# Reading a Minibinder's Interface with an Ig-like Domain-Containing Protein

The target is an Ig-like domain-containing protein from Haplochromini.

Target sequence: MEVKDGEESIQLPFKSTGDLPDDIRVKWWRDDPEPMVMVHVYQNKSDQPDKQDEEYRGRTETSKKLLETGNLSLTLKHPTVSDTGRYRCRVDSRNIWREKTVLLKVGDQVWPFAHSL

Starting minibinder sequence: MFEELLATTREAIVVLNSDEDGEYKISHLSFKIKKGHRAVGQEEHIPVLKELMEQLRKAKSLDEFLAVKKEYAGKVQEMLDALEAVYAEIKAAQ

The two are predicted to dock like this:
Amino acid sequence: MEVKDGEESIQLPFKSTGDLPDDIRVKWWRDDPEPMVMVHVYQNKSDQPDKQDEEYRGRTETSKKLLETGNLSLTLKHPTVSDTGRYRCRVDSRNIWREKTVLLKVGDQVWPFAHSL
Amino acid sequence: MFEELLATTREAIVVLNSDEDGEYKISHLSFKIKKGHRAVGQEEHIPVLKELMEQLRKAKSLDEFLAVKKEYAGKVQEMLDALEAVYAEIKAAQ
């Protein structure tokens, strides 16, 4: 549901409860169009860039205080049209399983509601 | 070509029977298996793989996710058994 053009970065929103346990895993992936692309991985108390697909390495960030704040939102730098797709985030541990879906369209123009009338 | 399809299908069964979530790996194995079926002209199993991925996406808990994996491990095993029977016939004809 997020649309940007000409942005230096955009944020895919996901807010969970704060004080998350330190055994959580947070994964962002793009599952449409196929094949599935791993966008960002946090586990074992750190980001895991070696688990990202190459096209997203160096372009993604999450909050440095994600455990304390529950802010799982993903910053995607320099979005292009090729980043258009269905993004999913899962946060999980022994006791947690939460997911959010974000539909992202990246175009050359300002996205929807600009011309509603 | 057929041997790669069999090996990839066996790998998918191992991942489906594991206790790890493995959704990314299952998705890529599913994609490879669908391509393999198209390459050998055996498309009747492709819907099972599409159903698997849809059901994994719909899971709302770890328990639901693992239940889908268990169910589809059985269905993918049936697929493997059918593929092995076809392969055995091909080998016997050579």

Every structure and every effect on binding described here is a computational prediction rather than a measurement.

## Around the target's W97

We begin with the starting design as our baseline. The binder's D21, in a loop, forms salt bridges with the target's R25, K27 and R90 and lies near its like-charged D92. The binder's F65, on helix 4, rests against the target's W97. Does D21N+F65R show enhanced affinity over the baseline?

No, predicted affinity is diminished. N21 loses the salt bridges and only grazes the target's R90 and W97. R65 still meets W97 and pairs with the target's E99, but sits close to its R88 and R90. Removing an acid and adding a base beside this positive patch probably costs more than it gains, though we cannot divide the blame.

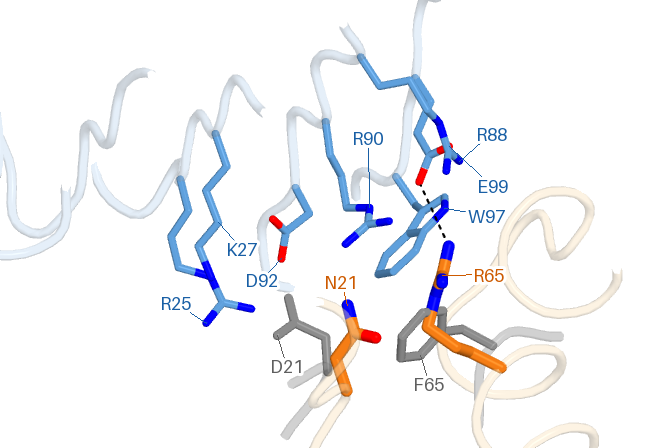
D21N+F65R near the target's R25, K27, R88, R90, W97 and E99, with old side chains in gray, new ones in orange and target residues in blue. Throughout, dashed lines are the polar contacts of just the one model drawn; the text counts only contacts that most of the models share.

The binder's L62, also on helix 4, lies against the same tryptophan. Is L62F an upgrade for binding?

No, it is predicted to be a sideways move, and we keep the leucine. F62 also contacts the target's W97, so either hydrophobic side chain seems to serve.

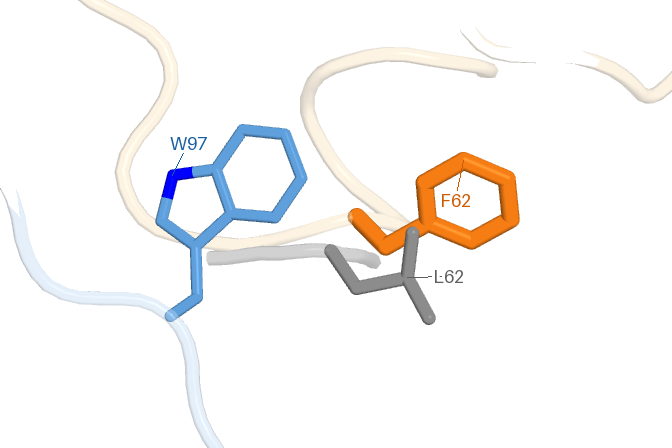
L62F beside the target's W97.

In the loop just before helix 4, the binder's K60 and S61 only brush the target's W97. Does K60R+S61R reduce affinity?

Yes, predicted affinity falls sharply, and the binder can no longer be placed reliably on the target. Extra bulk or positive charge near an arginine-rich surface could be responsible, but this step cannot separate the two substitutions.

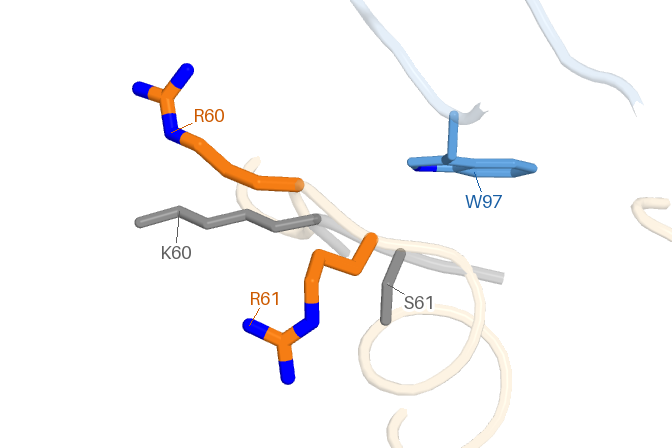
K60R+S61R with the target's W97.

## The target's P35–M36 loop and nearby strands

On helix 2, the binder's H28 leans on the target's P35 and hydrogen-bonds to the backbone of its M36. Does H28M leave binding intact?

No, it impairs modelled binding. M28 keeps the proline contact but loses the hydrogen bond, and the binder's Y24 also loses its bond to the target's D53. Methionine can cover a surface but has no side-chain donor, which suggests that histidine's polar ring helps hold the helix in position.

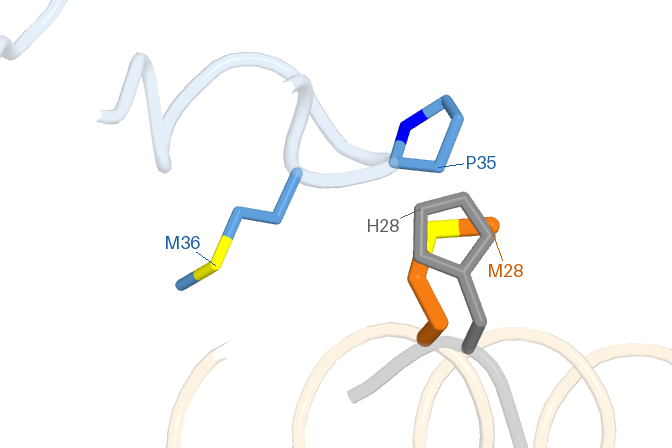
H28M beside the target's P35 and M36.

Now return to the binder's K60, with its faint contact to the target's W97. Does K60R alone enhance affinity?

No, computed affinity is comparable, and the baseline stands. R60 makes the same glancing contact. The earlier loss with K60R+S61R therefore probably comes from S61R, either alone or in combination with its neighbor.

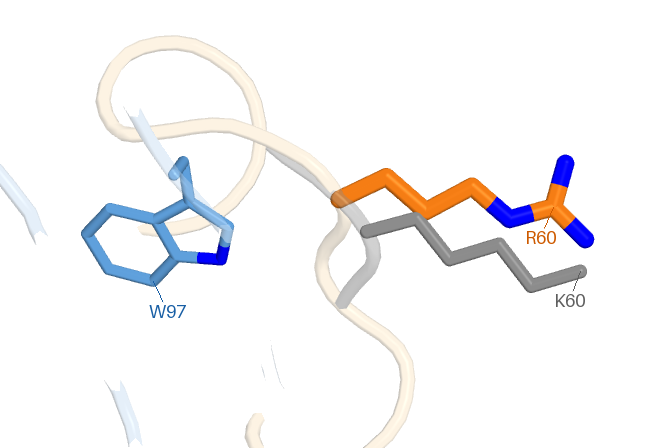
K60R near the target's W97.

On helix 2, the binder's E23 forms salt bridges with the target's R88 and R90, close to its E99. Next door, the binder's Y24 covers the target's M36, V37 and M38 and hydrogen-bonds to its D53. Is E23K+Y24T an upgrade?

No, it is a large predicted downgrade, with no dependable bound arrangement. Lysine would put a positive charge opposite two arginines, while threonine lacks tyrosine's broad ring and reach. Either change could account for the loss.

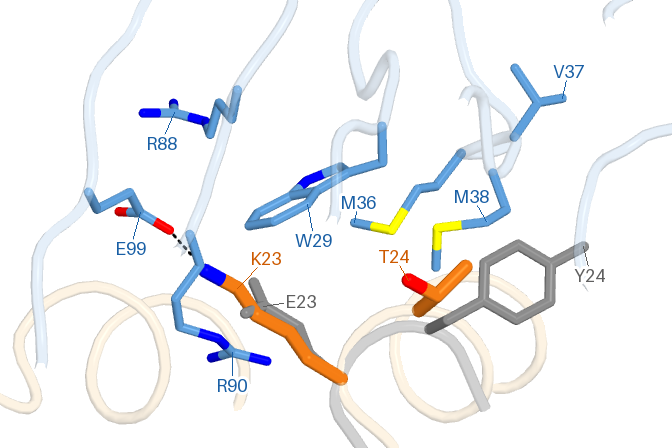
E23K+Y24T with the target's M36, V37, M38, R88, R90 and E99.

## The binder's framework and the target's R25–K27 patch

The binder's A12 on helix 1 and G36 on helix 2 make no consistent contact with the target. Does A12L+G36L reduce affinity?

No, predicted affinity increases, and this variant becomes the baseline. Neither leucine settles against the target, so direct contacts do not explain the gain. Leucine favors a helix more than glycine does and could improve the binder's internal packing, but that is an inference, and the credit belongs to the pair.

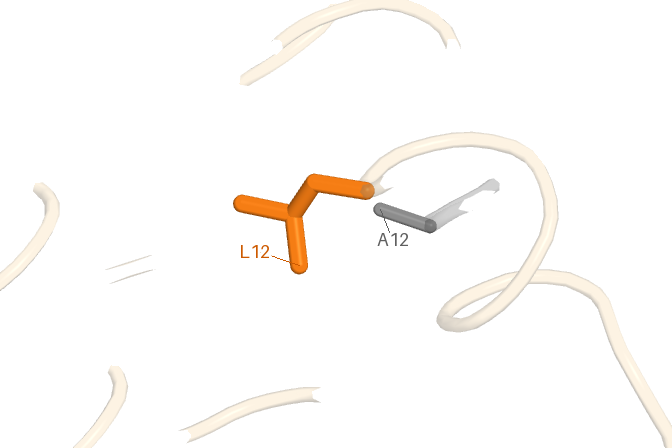
A12L, with no target residue close enough to be drawn.

In this baseline, the binder's D21 pairs with the target's R25 and K27, and its L62 still meets the target's W97. Does D21W+L62V leave binding intact?

Yes, modelled binding is essentially untouched, and we carry neither substitution forward. W21 gives up the salt bridges, but lies against the target's R25 and W97 and hydrogen-bonds to its D92. V62 keeps the W97 contact. The new packing may make up for the lost charge pairing.

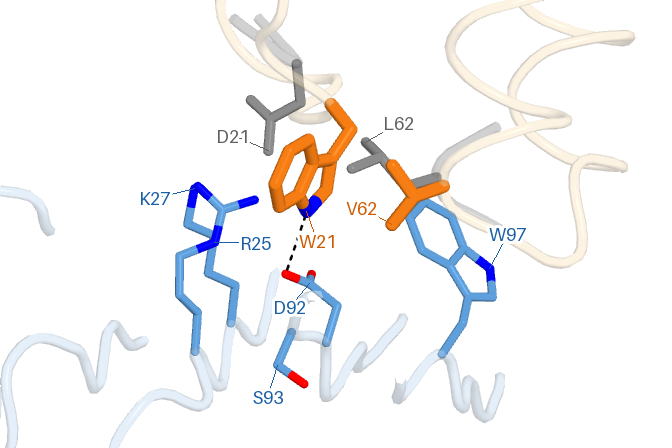
D21W+L62V among the target's R25, K27, D92 and W97.

Farther along helix 4, the binder's A82 has no lasting contact with the target. Does A82E enhance affinity?

No, the prediction is comparable, so alanine stays. E82 finds no partner on the target, and an acid out of reach of the basic patch appears to offer little.

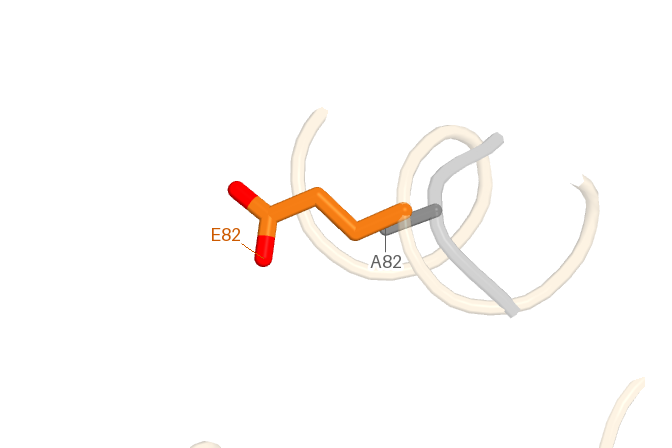
A82E, with no target residue near enough to show.

## Helix 2 and the surrounding binder positions

Consider several binder sites together. D21 pairs with the target's R25 and K27, H28 holds its P35 and M36, S61 skims its W97, and L62 presses against that ring. Is D21Y+H28M+S61L+L62I an upgrade?

No, computed binding is far worse, and no trustworthy complex emerges. H28M is already unfavorable alone, and tyrosine cannot replace aspartate's charge. Several costs may be adding up, although we cannot assign their shares.

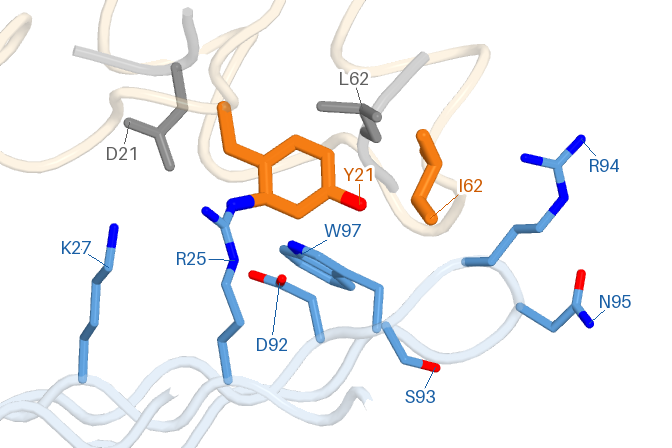
D21Y and L62I from this step, with the target's R25, K27, D92 and W97.

Along helix 2, the binder's Y24 contacts the target's M36, V37, M38 and D53. The binder's F31 rests on the target's E34 and P35, and its K34 forms a salt bridge with that same glutamate. Its loop residue K60 grazes the target's W97. Does Y24W+F31I+K34E+K60M reduce affinity?

Yes, expected affinity drops steeply, and the binder's placement becomes uncertain. K34E would set an acid against the target's E34, while Y24W and F31I reshape two packing surfaces. These are plausible causes, but none is isolated.

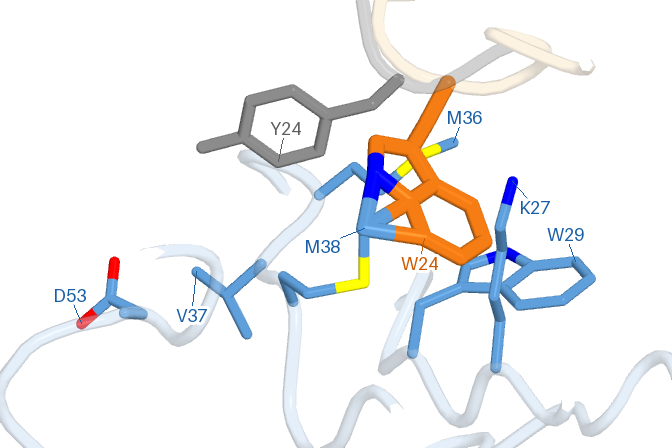
Y24W from this step, with the target's M36, V37, M38 and D53.

On helix 1, the binder's A7 does not regularly touch the target. Does A7E leave binding intact?

Yes, predicted binding is about the same, and the baseline is unchanged. Like the glutamate at binder position 82, E7 gains no target contact, which probably explains the lack of effect.

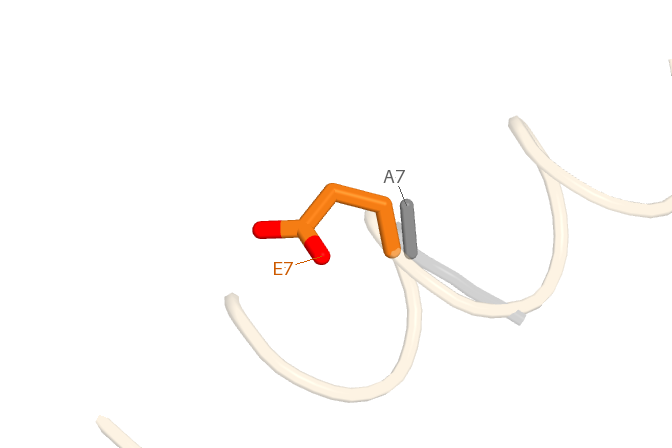
A7E, with no target residue within drawing distance.

Back on helix 2, the binder's E23 now touches the target's M36 while pairing with its R88 and R90. The binder's Y24 still spans the target's M36 to M38 and bonds to its D53. Does E23D+Y24T enhance affinity?

No, predicted affinity is greatly diminished, with no reliable docking. This time the negative charge survives, so charge reversal cannot explain both losses at this pair. The shared Y24T is the natural suspect, although aspartate's shorter reach may matter too.

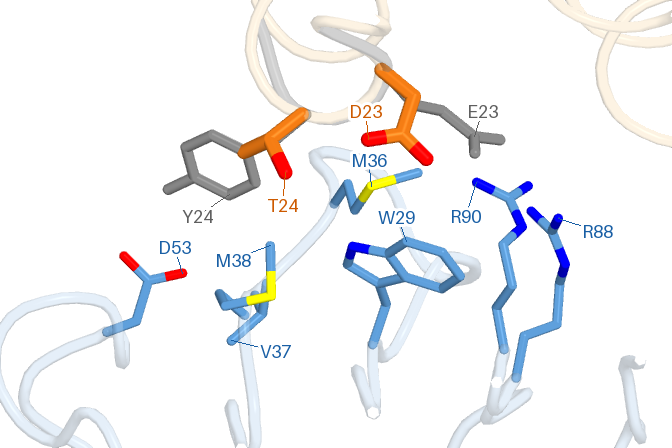
E23D+Y24T laid onto the baseline's pose, with the target's M36, V37, M38, D53, R88 and R90.

About one turn along the helix, the binder's small S27 sits against the target's M36. Is S27T an upgrade?

No, it is a severe downgrade in the prediction, leaving no well-defined complex. Threonine adds only a methyl group, but it branches next to the backbone. The likely lesson is that the helix approaches M36 too closely to accommodate that branch.

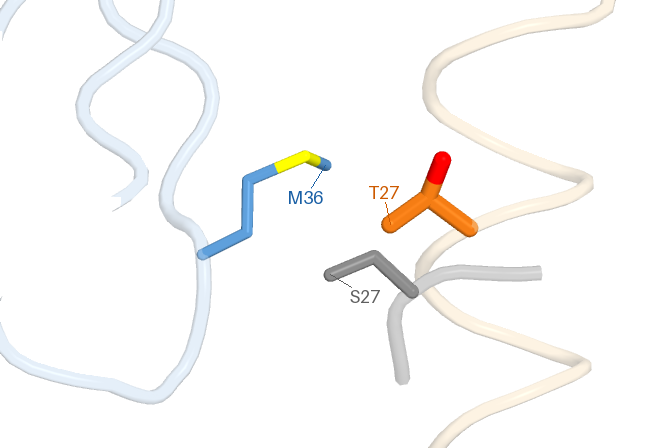
S27T beside the target's M36.

## The binder's approach to W97

The binder's loop residue S61 makes only slight contact with the target's W97. Does S61W reduce affinity?

Yes, computed affinity decreases greatly. Despite its size, W61 still hardly touches W97. The binder's D21 regains a salt bridge with the target's R90, while its Y24 loses contact with the target's V37. These shifts do not explain so large a loss. Since the variants with arginine and leucine here also fare badly, the loop may need a small residue to keep its shape.

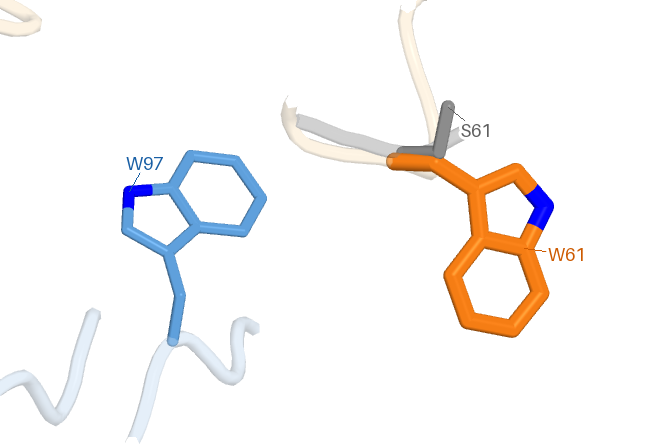
S61W near the target's W97, with the old binder laid onto the new pose.

On helix 4, the binder's F65 sets its ring against the target's W97. Does F65L leave binding intact?

Yes, and it improves predicted binding, so F65L joins A12L+G36L in the baseline. L65 still contacts W97, and the binder's S27 gains a hydrogen bond to the backbone of the target's M36. Meanwhile, the binder's E23 loses its salt bridge to the target's R88, and its Y24 loses contact with the target's V37. The smaller side chain may let the binder settle into a better overall fit despite those losses.

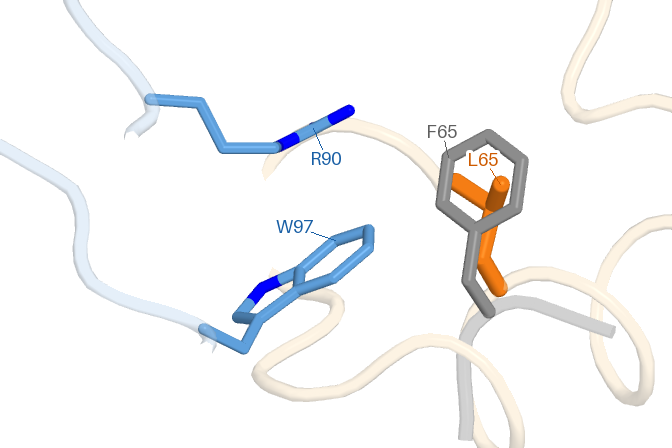
F65L with the target's R90 and W97.

## Across the binder's helices

The binder's E23 now pairs with the target's R90. Its H28 and F31 hold the target's loop from E34 to M36, and its L62 meets the target's W97. Does E23N+H28I+F31M+L62I enhance affinity?

No, modelled affinity is far lower, and the binder has no convincing position on the target. The step removes a charge, a hydrogen-bonding ring and an aromatic packing surface together. That probably undermines helix 2's contacts, though no single substitution can be blamed.

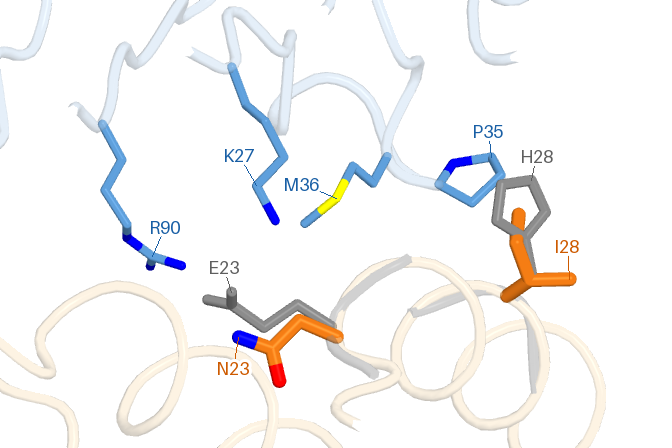
E23N and H28I laid onto the baseline's pose, with the target's K27, P35, M36 and R90.

The binder's T9 lies on helix 1, without a stable target contact. Is T9S an upgrade?

No, the prediction makes it a sideways move, and threonine stays. S9 does not engage the target either. A methyl group seems to matter much less here than at binder position 27.

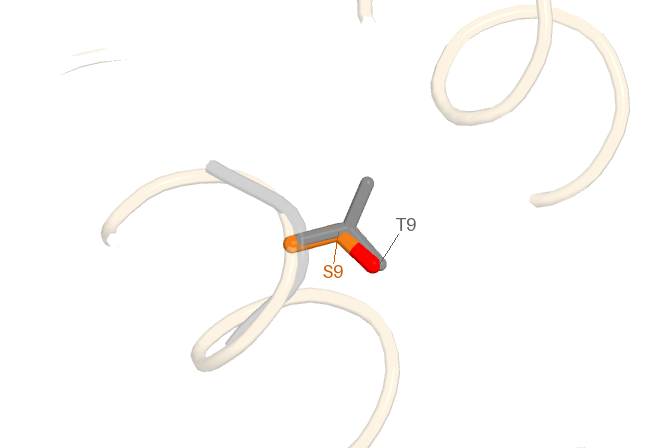
T9S, with no target residue close enough to appear.

The binder's E20, in a loop, and its K25 and H37, on helix 2, have no regular partners on the target. Its L62 rests against the target's W97. Does E20G+K25E+H37L+L62F reduce affinity?

No, predicted affinity increases, and all four substitutions are kept. F62 contacts W97, while G20, E25 and L37 still lack target partners, so the contacts leave the gain unexplained. L62F alone is neutral in the starting design, which suggests help from the other substitutions or from the altered baseline. Changes in loop flexibility, helix packing or overall charge are all possible.

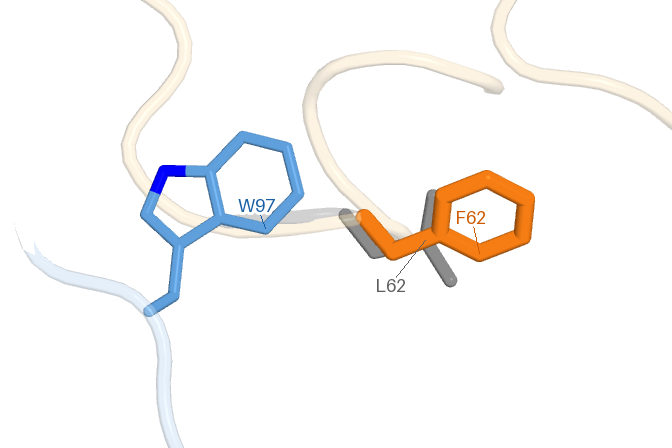
L62F from this step, beside the target's W97.

## The whole interface

That variant is the best design overall, and it is predicted to bind far better than the start. It carries A12L+E20G+K25E+G36L+H37L+L62F+F65L.

Final sequence: MFEELLATTRELIVVLNSDGDGEYEISHLSFKIKKLLRAVGQEEHIPVLKELMEQLRKAKSFDELLAVKKEYAGKVQEMLDALEAVYAEIKAAQ

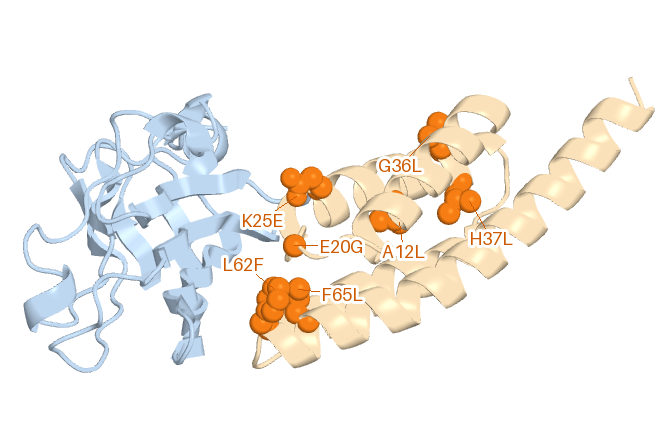
The final complex, with the target in pale blue, the binder in pale orange and the side chains that differ from the start as orange spheres.

What, then, does this target want from a binder? The predictions favor keeping helix 2's contact face. Tyrosine at binder position 24 covers the target's M36 and M38 and bonds to its D53. A small serine at 27 and a histidine at 28 both hydrogen-bond to the target's M36 backbone, and phenylalanine at 31 covers its E34 and P35. The evidence is cleanest for 27 and 28, which are each changed alone.

Around that face, they favor complementary charges: the binder's D21 opposite the target's R25 and K27, its E23 opposite the target's R90, and its K34 opposite the target's E34. Tryptophan at 21 is tolerated alongside L62V. The binder's R57 lies against the target's R86 and R88 and makes a backbone hydrogen bond with R88, but no step tests its value.

Near the target's W97, the predictions favor a hydrophobic residue at binder position 62, a small one at 61, and leucine over phenylalanine at 65, although L65 is no longer a regular contact in the final complex. Substitutions away from the interface can also help, perhaps by supporting the fold. The predictions argue against bulk at 61, branching at 27 and loss of the hydrogen bond at 28. Less directly, they disfavor shrinking Y24 or placing like charges opposite the target's charged side chains.